Designing an antibody Fv against Nocardia DNA-directed RNA polymerase subunit beta

The binder covers a largely helical surface, with a short adjoining loop, on DNA-directed RNA polymerase subunit beta from Nocardia. The sequence shown may be a single domain of that protein. All structures and outcomes here are computed predictions, and experiments might show something different.

Target: MDEGAFGDTPRSRCMFYRRSCGFNAVIDPPELGRIVMRAGSVWAVTMPSRLGQAVKAHMQCTGIALGPVVGHPRSGRWTFLVRPDIEDDDVKLFAEMFRKDVSIAREGAVIALPSPSPNGSIRQWIVPARSDFLPSGLVVVDAVRAWSEVAAQTATAPRYGR

Starting Fv: VH: QVQLVQSGAEVKKPGASVKVSCKAFGYTFTDDGIHWVRQAPGQGLEWVGWIDLEDGLTNYAQKFQGRVTMTRDTSISTAYMELSRLRSDDTAVYYCARMMYSESNSNIWGQGTMVTVSS VL: DIQMTQSPSSVSASVGDRVTIACRASESIRSYLNWYQQRPGKAPQLLIYAARDLYSGVPSRFSGSGSGTDFTLTINSLQPEDFATYYCQQSRRSRLTFGGGTKLEIK

Backbone model:
Amino acid sequence: MDEGAFGDTPRSRCMFYRRSCGFNAVIDPPELGRIVMRAGSVWAVTMPSRLGQAVKAHMQCTGIALGPVVGHPRSGRWTFLVRPDIEDDDVKLFAEMFRKDVSIAREGAVIALPSPSPNGSIRQWIVPARSDFLPSGLVVVDAVRAWSEVAAQTATAPRYGR
Amino acid sequence: QVQLVQSGAEVKKPGASVKVSCKAFGYTFTDDGIHWVRQAPGQGLEWVGWIDLEDGLTNYAQKFQGRVTMTRDTSISTAYMELSRLRSDDTAVYYCARMMYSESNSNIWGQGTMVTVSS
Amino acid sequence: DIQMTQSPSSVSASVGDRVTIACRASESIRSYLNWYQQRPGKAPQLLIYAARDLYSGVPSRFSGSGSGTDFTLTINSLQPEDFATYYCQQSRRSRLTFGGGTKLEIK
Repeated sequence: MDEGAFGDTPRSRCMFYRRSCGFNAVIDPPELGRIVMRAGSVWAVTMPSRLGQAVKAHMQCTGIALGPVVGHPRSGRWTFLVRPDIEDDDVKLFAEMFRKDVSIAREGAVIALPSPSPNGSIRQWIVPARSDFLPSGLVVVDAVRAWSEVAAQTATAPRYGR
Repeated sequence: QVQLVQSGAEVKKPGASVKVSCKAFGYTFTDDGIHWVRQAPGQGLEWVGWIDLEDGLTNYAQKFQGRVTMTRDTSISTAYMELSRLRSDDTAVYYCARMMYSESNSNIWGQGTMVTVSS
Repeated sequence: DIQMTQSPSSVSASVGDRVTIACRASESIRSYLNWYQQRPGKAPQLLIYAARDLYSGVPSRFSGSGSGTDFTLTINSLQPEDFATYYCQQSRRSRLTFGGGTKLEIK
């Protein structure tokens, strides 16, 4: 569901997220029409948009089904929504991801979702949420790892042409 | 029912080019990509490349860089693979495939296209 | 690119036998390993993905195991339709690669 669709409101968008996607979404604060959820049954992996593009292409090419991906134009970052299969206490994984400029929204963290709020195009869907399907968080982490290893070896890096 | 249907057999001379088509039926053409895999007579499977159907991004096996071009036409749900500067060792059956794994009817192969390169 | 080595290149067996086929990757591919079956004159068909998960509609006599670099496909109680060529394929890297194949022939 795209930003700016006719008749689309924060309330109707939030209801779609709850009913069709299984997101525990709320409007908070209501006067801004901001749609958020707390990480629980859904976690999030956020990275710079350039890395996000590479990770998305890698997942597609290797047959990994994409889940919803949120774009944050102002910060230049992408957020991959995932199943929470990353261990809460895996400090080595979190440190590794932090060094790659990748952050993980864990249990209780706030995840912001696109809203048709009149406060501008703050967030947008890169890959829209269409159902309750989410990829494994560990699989998204592995895609980050796979790209980082290939990028270090520029002579053997995949060629993604347009 | 999801189906990939490929163009018919081709006979080419060395140095020529061939363009194989792959038309999708019952398939949402925009959510993933099409792989191309070839198999020389009596030989194993060899991955040629992949194209994303939505934005046309490609990824080719190193062996085919510079000789293969993959394109798609979303208006007719068709992917294409063009191989140039053909050699006799390019003689093979060329398959297109949707290579997804976790859902039923997500791994679908075309019937194959025989390309024969002979002098 | 990741090289995939299959062994044996061929095996003869009888209906009812148990057969194992090995696949080795040149570097760790974790569990990103798929198995395909190809009958003569037909396109390949997926059997196993993620090293051990059965694809939809695949009989339970097929099983996969392994992680890292060493993987095994096991077929319990061979049926006549199982005489085919089997390929492993890695999906750890976006440049996909297949093993050389193992031809399973009737003894």

Binder residues carry H: for the heavy chain or L: for the light chain, and target residues have no prefix. Numbering is sequential along each chain. Every variant is made from the template, the best design so far, and compared with it.

Variant 1. Problem: What does H:T58L/L:L96N, in CDR-H2 and CDR-L3, do to the starting design? Solution: The variant underperforms by far in silico and is dropped. In the template, H:Thr58 grazes Arg159, while L:Leu96 lightly touches Cys61 and Thr62. The variant cannot be placed reliably on the target. Such faint contacts do not explain the loss, and neither mutation can be singled out.

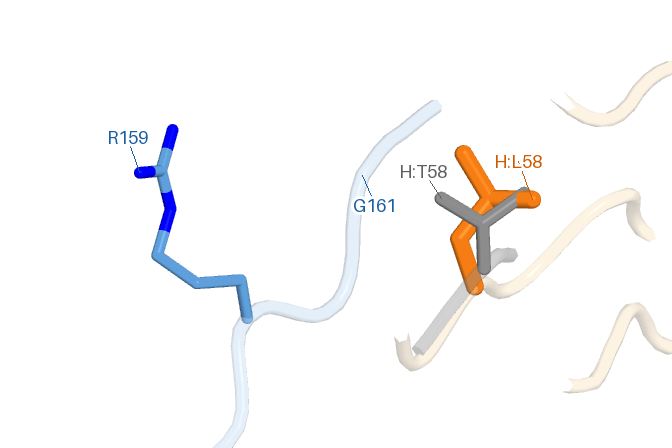
H:T58L is overlaid on the template's pose near Arg159 and Gly161, with the old side chain gray, the new one orange and target residues blue. These views use one predicted model apiece and draw its polar contacts as dashes; the description keeps to bonds found in a majority of the models.

Variant 2. Problem: How does H:T58A/L:S91Q/L:R95L fare in the same two loops? Solution: It underperforms heavily in silico, so the template stays. H:Thr58 and L:Ser91 only brush Arg159 and Thr62, respectively, and L:Arg95 has no lasting partner. With all three replaced, no dependable binding arrangement emerges, for reasons these contacts leave unclear.

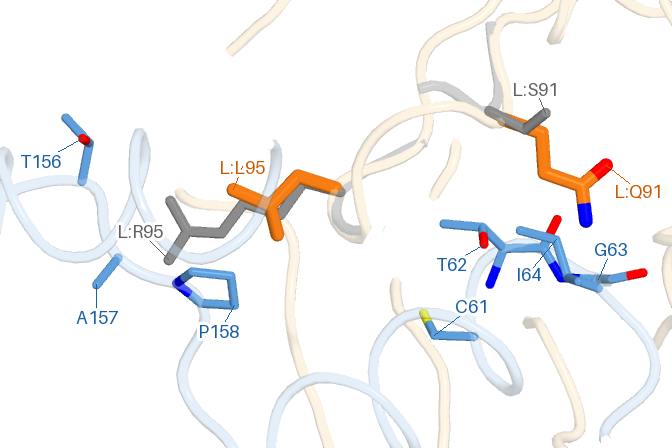
L:S91Q/L:R95L is overlaid on the template's pose beside Cys61 to Ile64 and Thr156 to Pro158.

Variant 3. Problem: What follows from H:M99Q alone, in CDR-H3? Solution: In silico, it greatly underperforms and is discarded. H:Met99 makes only glancing contact with Gly63, yet glutamine leaves the binder's placement uncertain. The nonpolar methionine may support the antibody loop in a way a polar amide cannot.

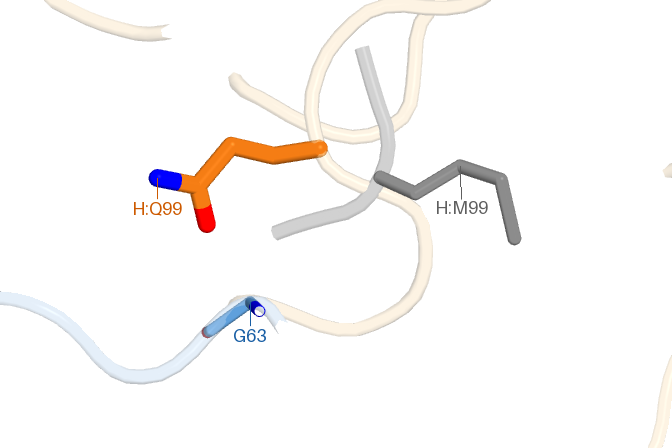
H:M99Q is superimposed on the template's pose near Gly63.

Variant 4. Problem: What is the effect of L:S91Y in CDR-L3? Solution: This variant outperforms by a wide margin in silico and becomes the template. Where serine hardly reaches Thr62, tyrosine packs against both Thr62 and Ile64, its ring probably covering their nonpolar surfaces. Elsewhere, H:Asp55 gains a salt bridge with Arg162, and H:Thr58 a hydrogen bond to the Gly161 backbone.

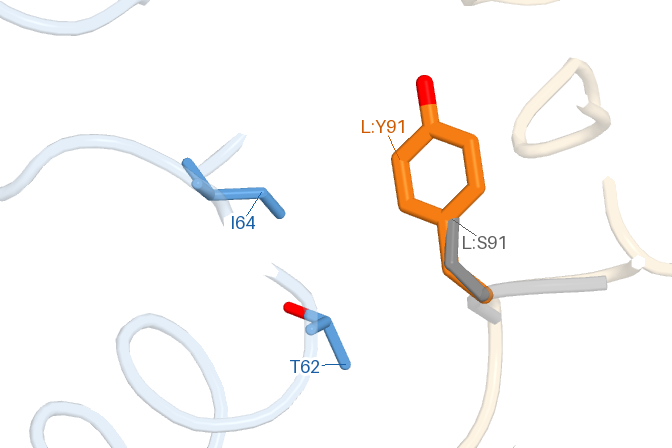
L:S91Y is shown with Thr62 and Ile64.

Variant 5. Problem: How does H:D52G/H:D55F/L:Y91D, spanning CDR-H2 and CDR-L3, compare? Solution: It underperforms severely in silico and is set aside. The template has a hydrogen bond from H:Asp52 to Gln60, the H:Asp55 salt bridge to Arg162, and L:Tyr91 against Thr62 and Ile64. The variant has no trustworthy pose, plausibly because three interacting side chains go at once.

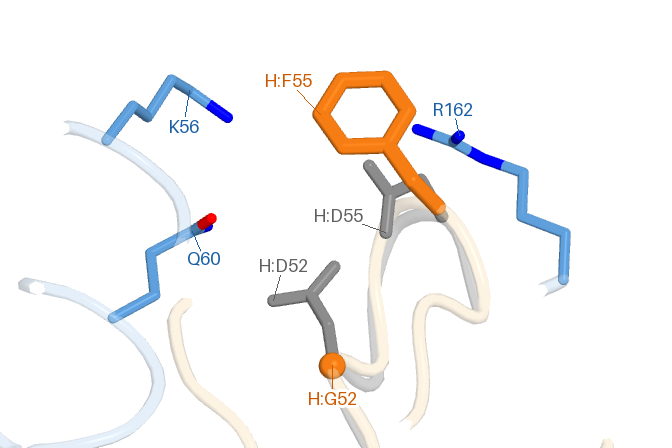
H:D52G/H:D55F is overlaid on the template's pose near Lys56, Gln60 and Arg162.

Variant 6. Problem: What happens with H:L57I in CDR-H2? Solution: The isoleucine variant strongly underperforms in silico, so leucine stays. Leucine rests against Ala57 and Tyr160, whereas isoleucine keeps only Tyr160. The H:Asp55 salt bridge also disappears, along with hydrogen bonds from H:Thr58 to Gly161 and from the H:Asp31 backbone to Gln60. Branching nearer the backbone may disturb how this loop sits.

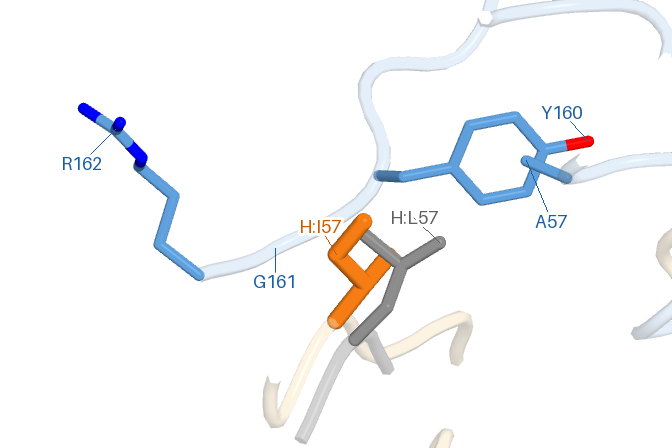
H:L57I appears with Ala57, Tyr160, Gly161 and Arg162.

Variant 7. Problem: How does the design respond to H:M100F in CDR-H3? Solution: It underperforms by a large margin in silico, leaving the template unchanged. H:Met100 lies against Gly63, but with phenylalanine the complex has no reliable arrangement. The rigid ring may fit poorly in this particular template.

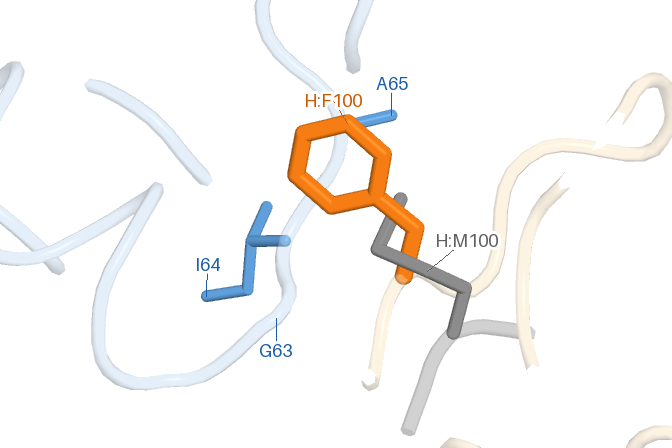
H:M100F is shown beside Gly63, Ile64 and Ala65.

Variant 8. Problem: What comes of H:D52Y/H:M100F/H:N105D, across CDR-H2 and CDR-H3? Solution: The combination outperforms in silico, and all three mutations enter the template. H:Tyr52 trades aspartate's hydrogen bond with Gln60 for one with Lys56 and packs along Ala57, Gln60 and Cys61. H:Phe100 contacts Gly63 as methionine does, and neither residue at H:105 steadily touches the target. The binder shifts: H:Trp50 leaves Gln60 for Ala57 and Trp147, H:Glu54 forms a salt bridge with Lys56, H:Asp55 loses Arg162, and H:Leu57 loses Tyr160. A ring lying along the helix plausibly helps, and the shift may accommodate phenylalanine, but no single mutation can be credited.

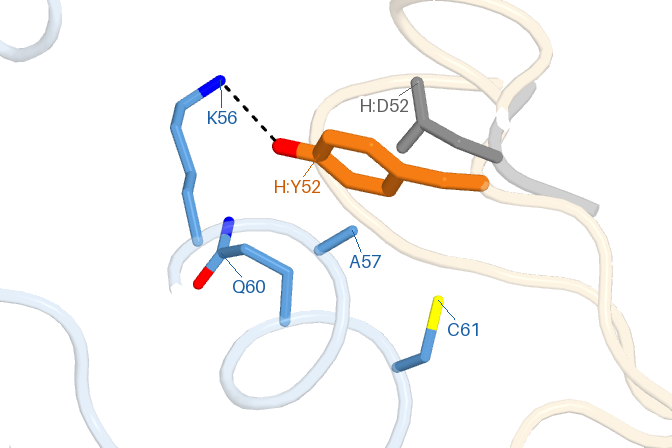
H:D52Y is shown with Lys56, Ala57, Gln60 and Cys61, the old binder overlaid on the new pose.

Variant 9. Problem: Where does L:Y32F/L:R92Y, in CDR-L1 and CDR-L3, stand? Solution: It underperforms sharply in silico and is not kept. L:Tyr32 packs against Ile64 and Asp142 and hydrogen-bonds to the latter, while phenylalanine, lacking the hydroxyl, touches Ile64 and Val139. L:Arg92 bonds to the Asp142 backbone and lies against the like-charged Arg145, while its replacement bonds to and packs against Asp142. The binder moves, losing backbone hydrogen bonds from L:Tyr91 to His58 and from L:Ser94 to Ala146. Disrupting this network may outweigh any relief of charge repulsion.

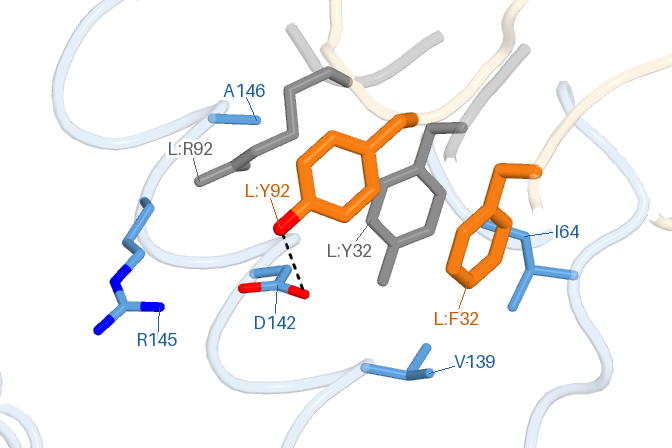
L:Y32F/L:R92Y appears with Ile64, Val139, Asp142, Arg145 and Ala146.

Variant 10. Problem: What does L:Y32A do by itself? Solution: In silico, it underperforms by far, and tyrosine remains. Alanine holds neither Ile64 nor Asp142. L:Arg30 stops packing against Asp142, and L:Tyr91 loses His58 and Ile64, although H:Trp50 picks up His58. L:Tyr32 thus seems to bridge a nonpolar and an acidic residue while steadying its neighbors.

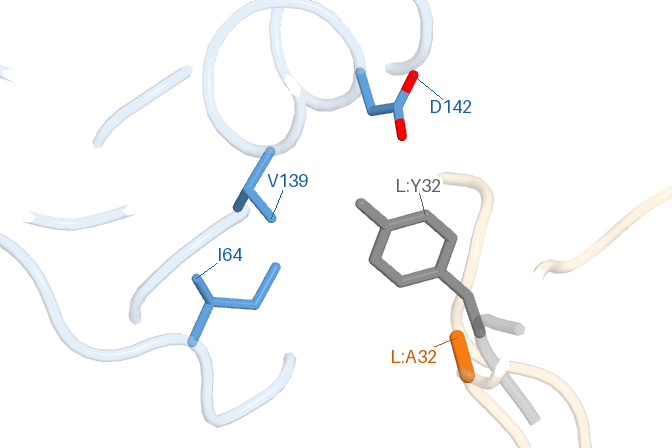
L:Y32A is shown near Ile64, Val139 and Asp142.

Variant 11. Problem: How does H:Y101S/L:Y91I, in CDR-H3 and CDR-L3, turn out? Solution: The pair underperforms in silico, so both tyrosines stay. H:Tyr101 packs against Gly63 and hydrogen-bonds to its backbone, whereas serine scarcely reaches it. L:Ile91 keeps Thr62 but lacks tyrosine's contacts with Ile64 and His58. Reduced coverage of the target loop is a likely cause, with each mutation's share unknown.

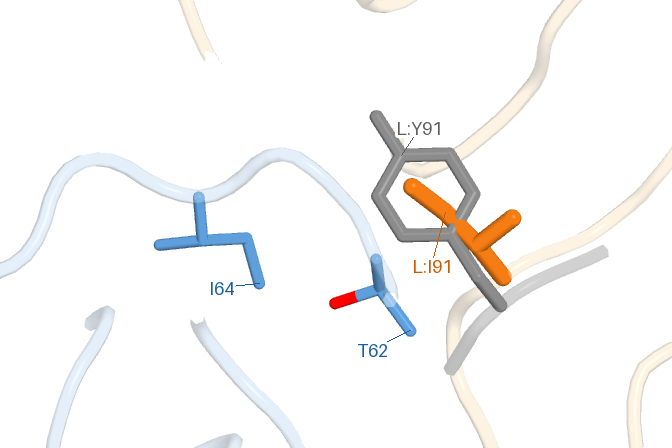
L:Y91I is drawn with Thr62 and Ile64.

Variant 12. Problem: What results from H:D32Y in CDR-H1? Solution: It roughly matches the template in silico and is not adopted. Aspartate skims Gln60 and Cys61, and tyrosine finds no steady partner, though H:His35 gains packing against Cys61. This position appears peripheral.

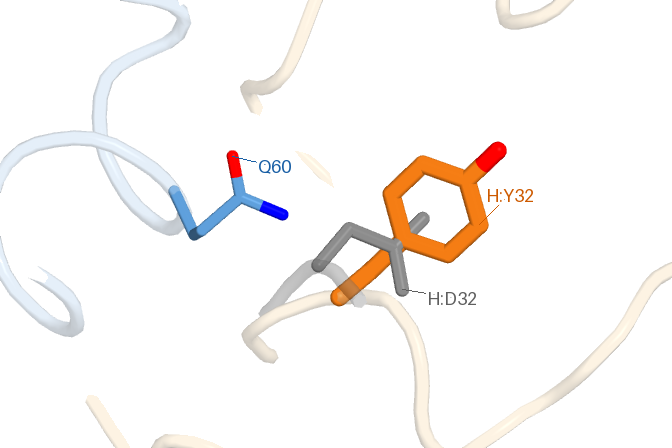
H:D32Y is shown near Gln60.

Variant 13. Problem: How does H:D31L/H:L57Y/L:R92K, in CDR-H1, CDR-H2 and CDR-L3, perform? Solution: It comes out about level in silico, and the template stands. H:Leu31 preserves the backbone hydrogen bond to Gln60. H:Tyr57 adds Ala57 and Trp147 to leucine's contact with Ala54. L:Lys92 loses arginine's bond to the Asp142 backbone and merely grazes Asp142, Arg145 and Ala146. Gains and losses may cancel.

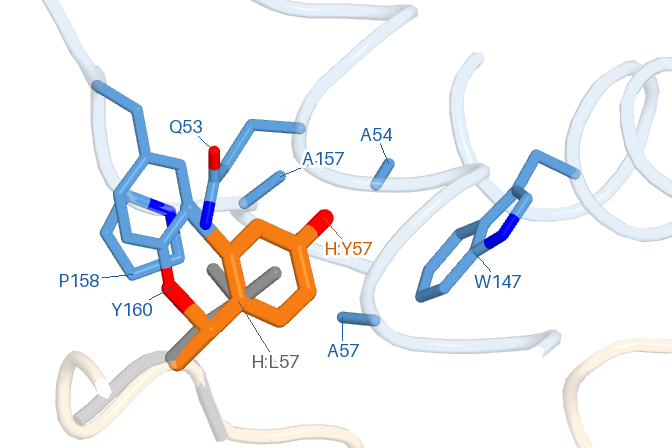
H:L57Y appears among target residues including Ala54, Ala57 and Trp147.

Variant 14. Problem: What does H:D55I/H:F100N bring to CDR-H2 and CDR-H3? Solution: It outperforms in silico and replaces the template. H:Asp55 has no steady partner by now, whereas isoleucine packs against Gln53. H:Asn100 keeps phenylalanine's contact with Gly63. In addition, H:Tyr52 gains a hydrogen bond to Gln60, and H:His35 packs against Cys61. Extra packing on the helix, a smaller residue at the loop, or both could be responsible.

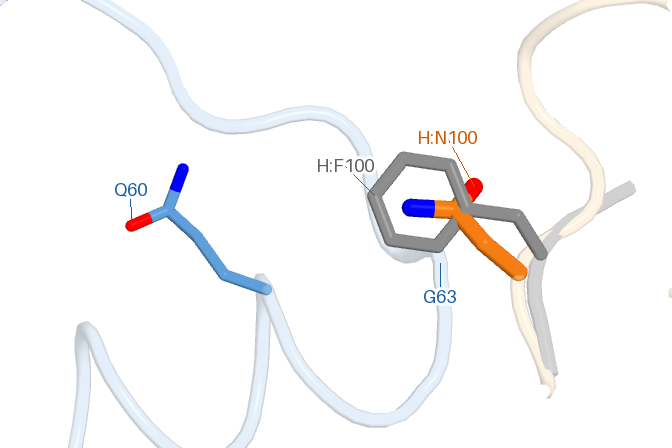
H:F100N is shown with Gln60 and Gly63.

Variant 15. Problem: What is the outcome of H:D31E in CDR-H1? Solution: Performance in silico is about the same, so aspartate stays. Both residues hydrogen-bond to Gln60 through their backbone, which probably makes the side chain's length unimportant.

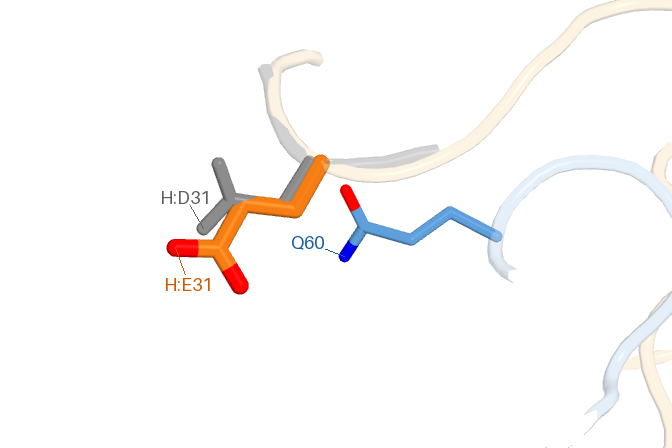
H:D31E is drawn beside Gln60.

The best design is variant 14, which far outperforms the start in silico. Relative to the start, it carries H:D52Y/H:D55I/H:M100N/H:N105D/L:S91Y.

Final Fv: VH: QVQLVQSGAEVKKPGASVKVSCKAFGYTFTDDGIHWVRQAPGQGLEWVGWIYLEIGLTNYAQKFQGRVTMTRDTSISTAYMELSRLRSDDTAVYYCARMNYSESDSNIWGQGTMVTVSS VL: DIQMTQSPSSVSASVGDRVTIACRASESIRSYLNWYQQRPGKAPQLLIYAARDLYSGVPSRFSGSGSGTDFTLTINSLQPEDFATYYCQQYRRSRLTFGGGTKLEIK

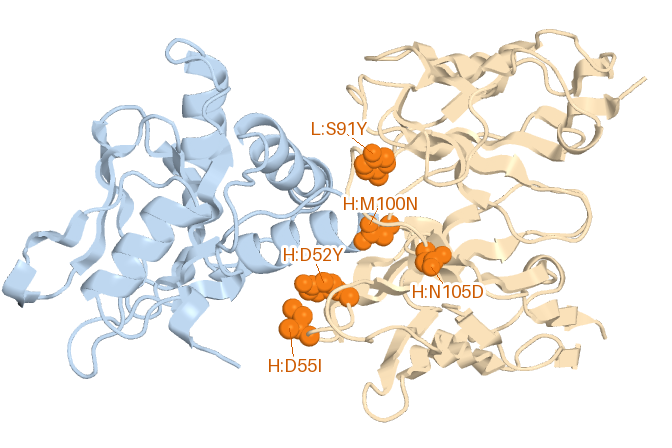
The whole final complex shows the target in pale blue, the binder in pale orange and side chains that differ from the start as orange spheres.

The predictions favor aromatic coverage of the target from Thr62 to Ile64. The clearest cases are L:Tyr91, against Thr62 and Ile64, and L:Tyr32, which pairs a ring for Ile64 with a hydroxyl for Asp142. H:Tyr101 and H:Asn100 cover Gly63. Nearby, L:Arg30 offers Asp142 a positive charge, while L:Arg92, L:Arg93 and L:Ser94 hydrogen-bond to that helix's backbone.

Along the helix from Gln53 to Cys61, the favored design combines bulky packing residues (H:Trp50, H:Tyr52 and H:Ile55) with a hydrogen bond from H:His35 and an acidic H:Glu54 facing Lys56. Support for H:Tyr52, H:Ile55 and H:Asn100 comes only from combined mutations.

The predictions argue against shrinking the interface tyrosines and, in the templates tried, against glutamine at H:99 or isoleucine at H:57. Phenylalanine at H:100 appears to depend on accompanying mutations, and the side chains tried at H:31 and H:32 seem to matter little.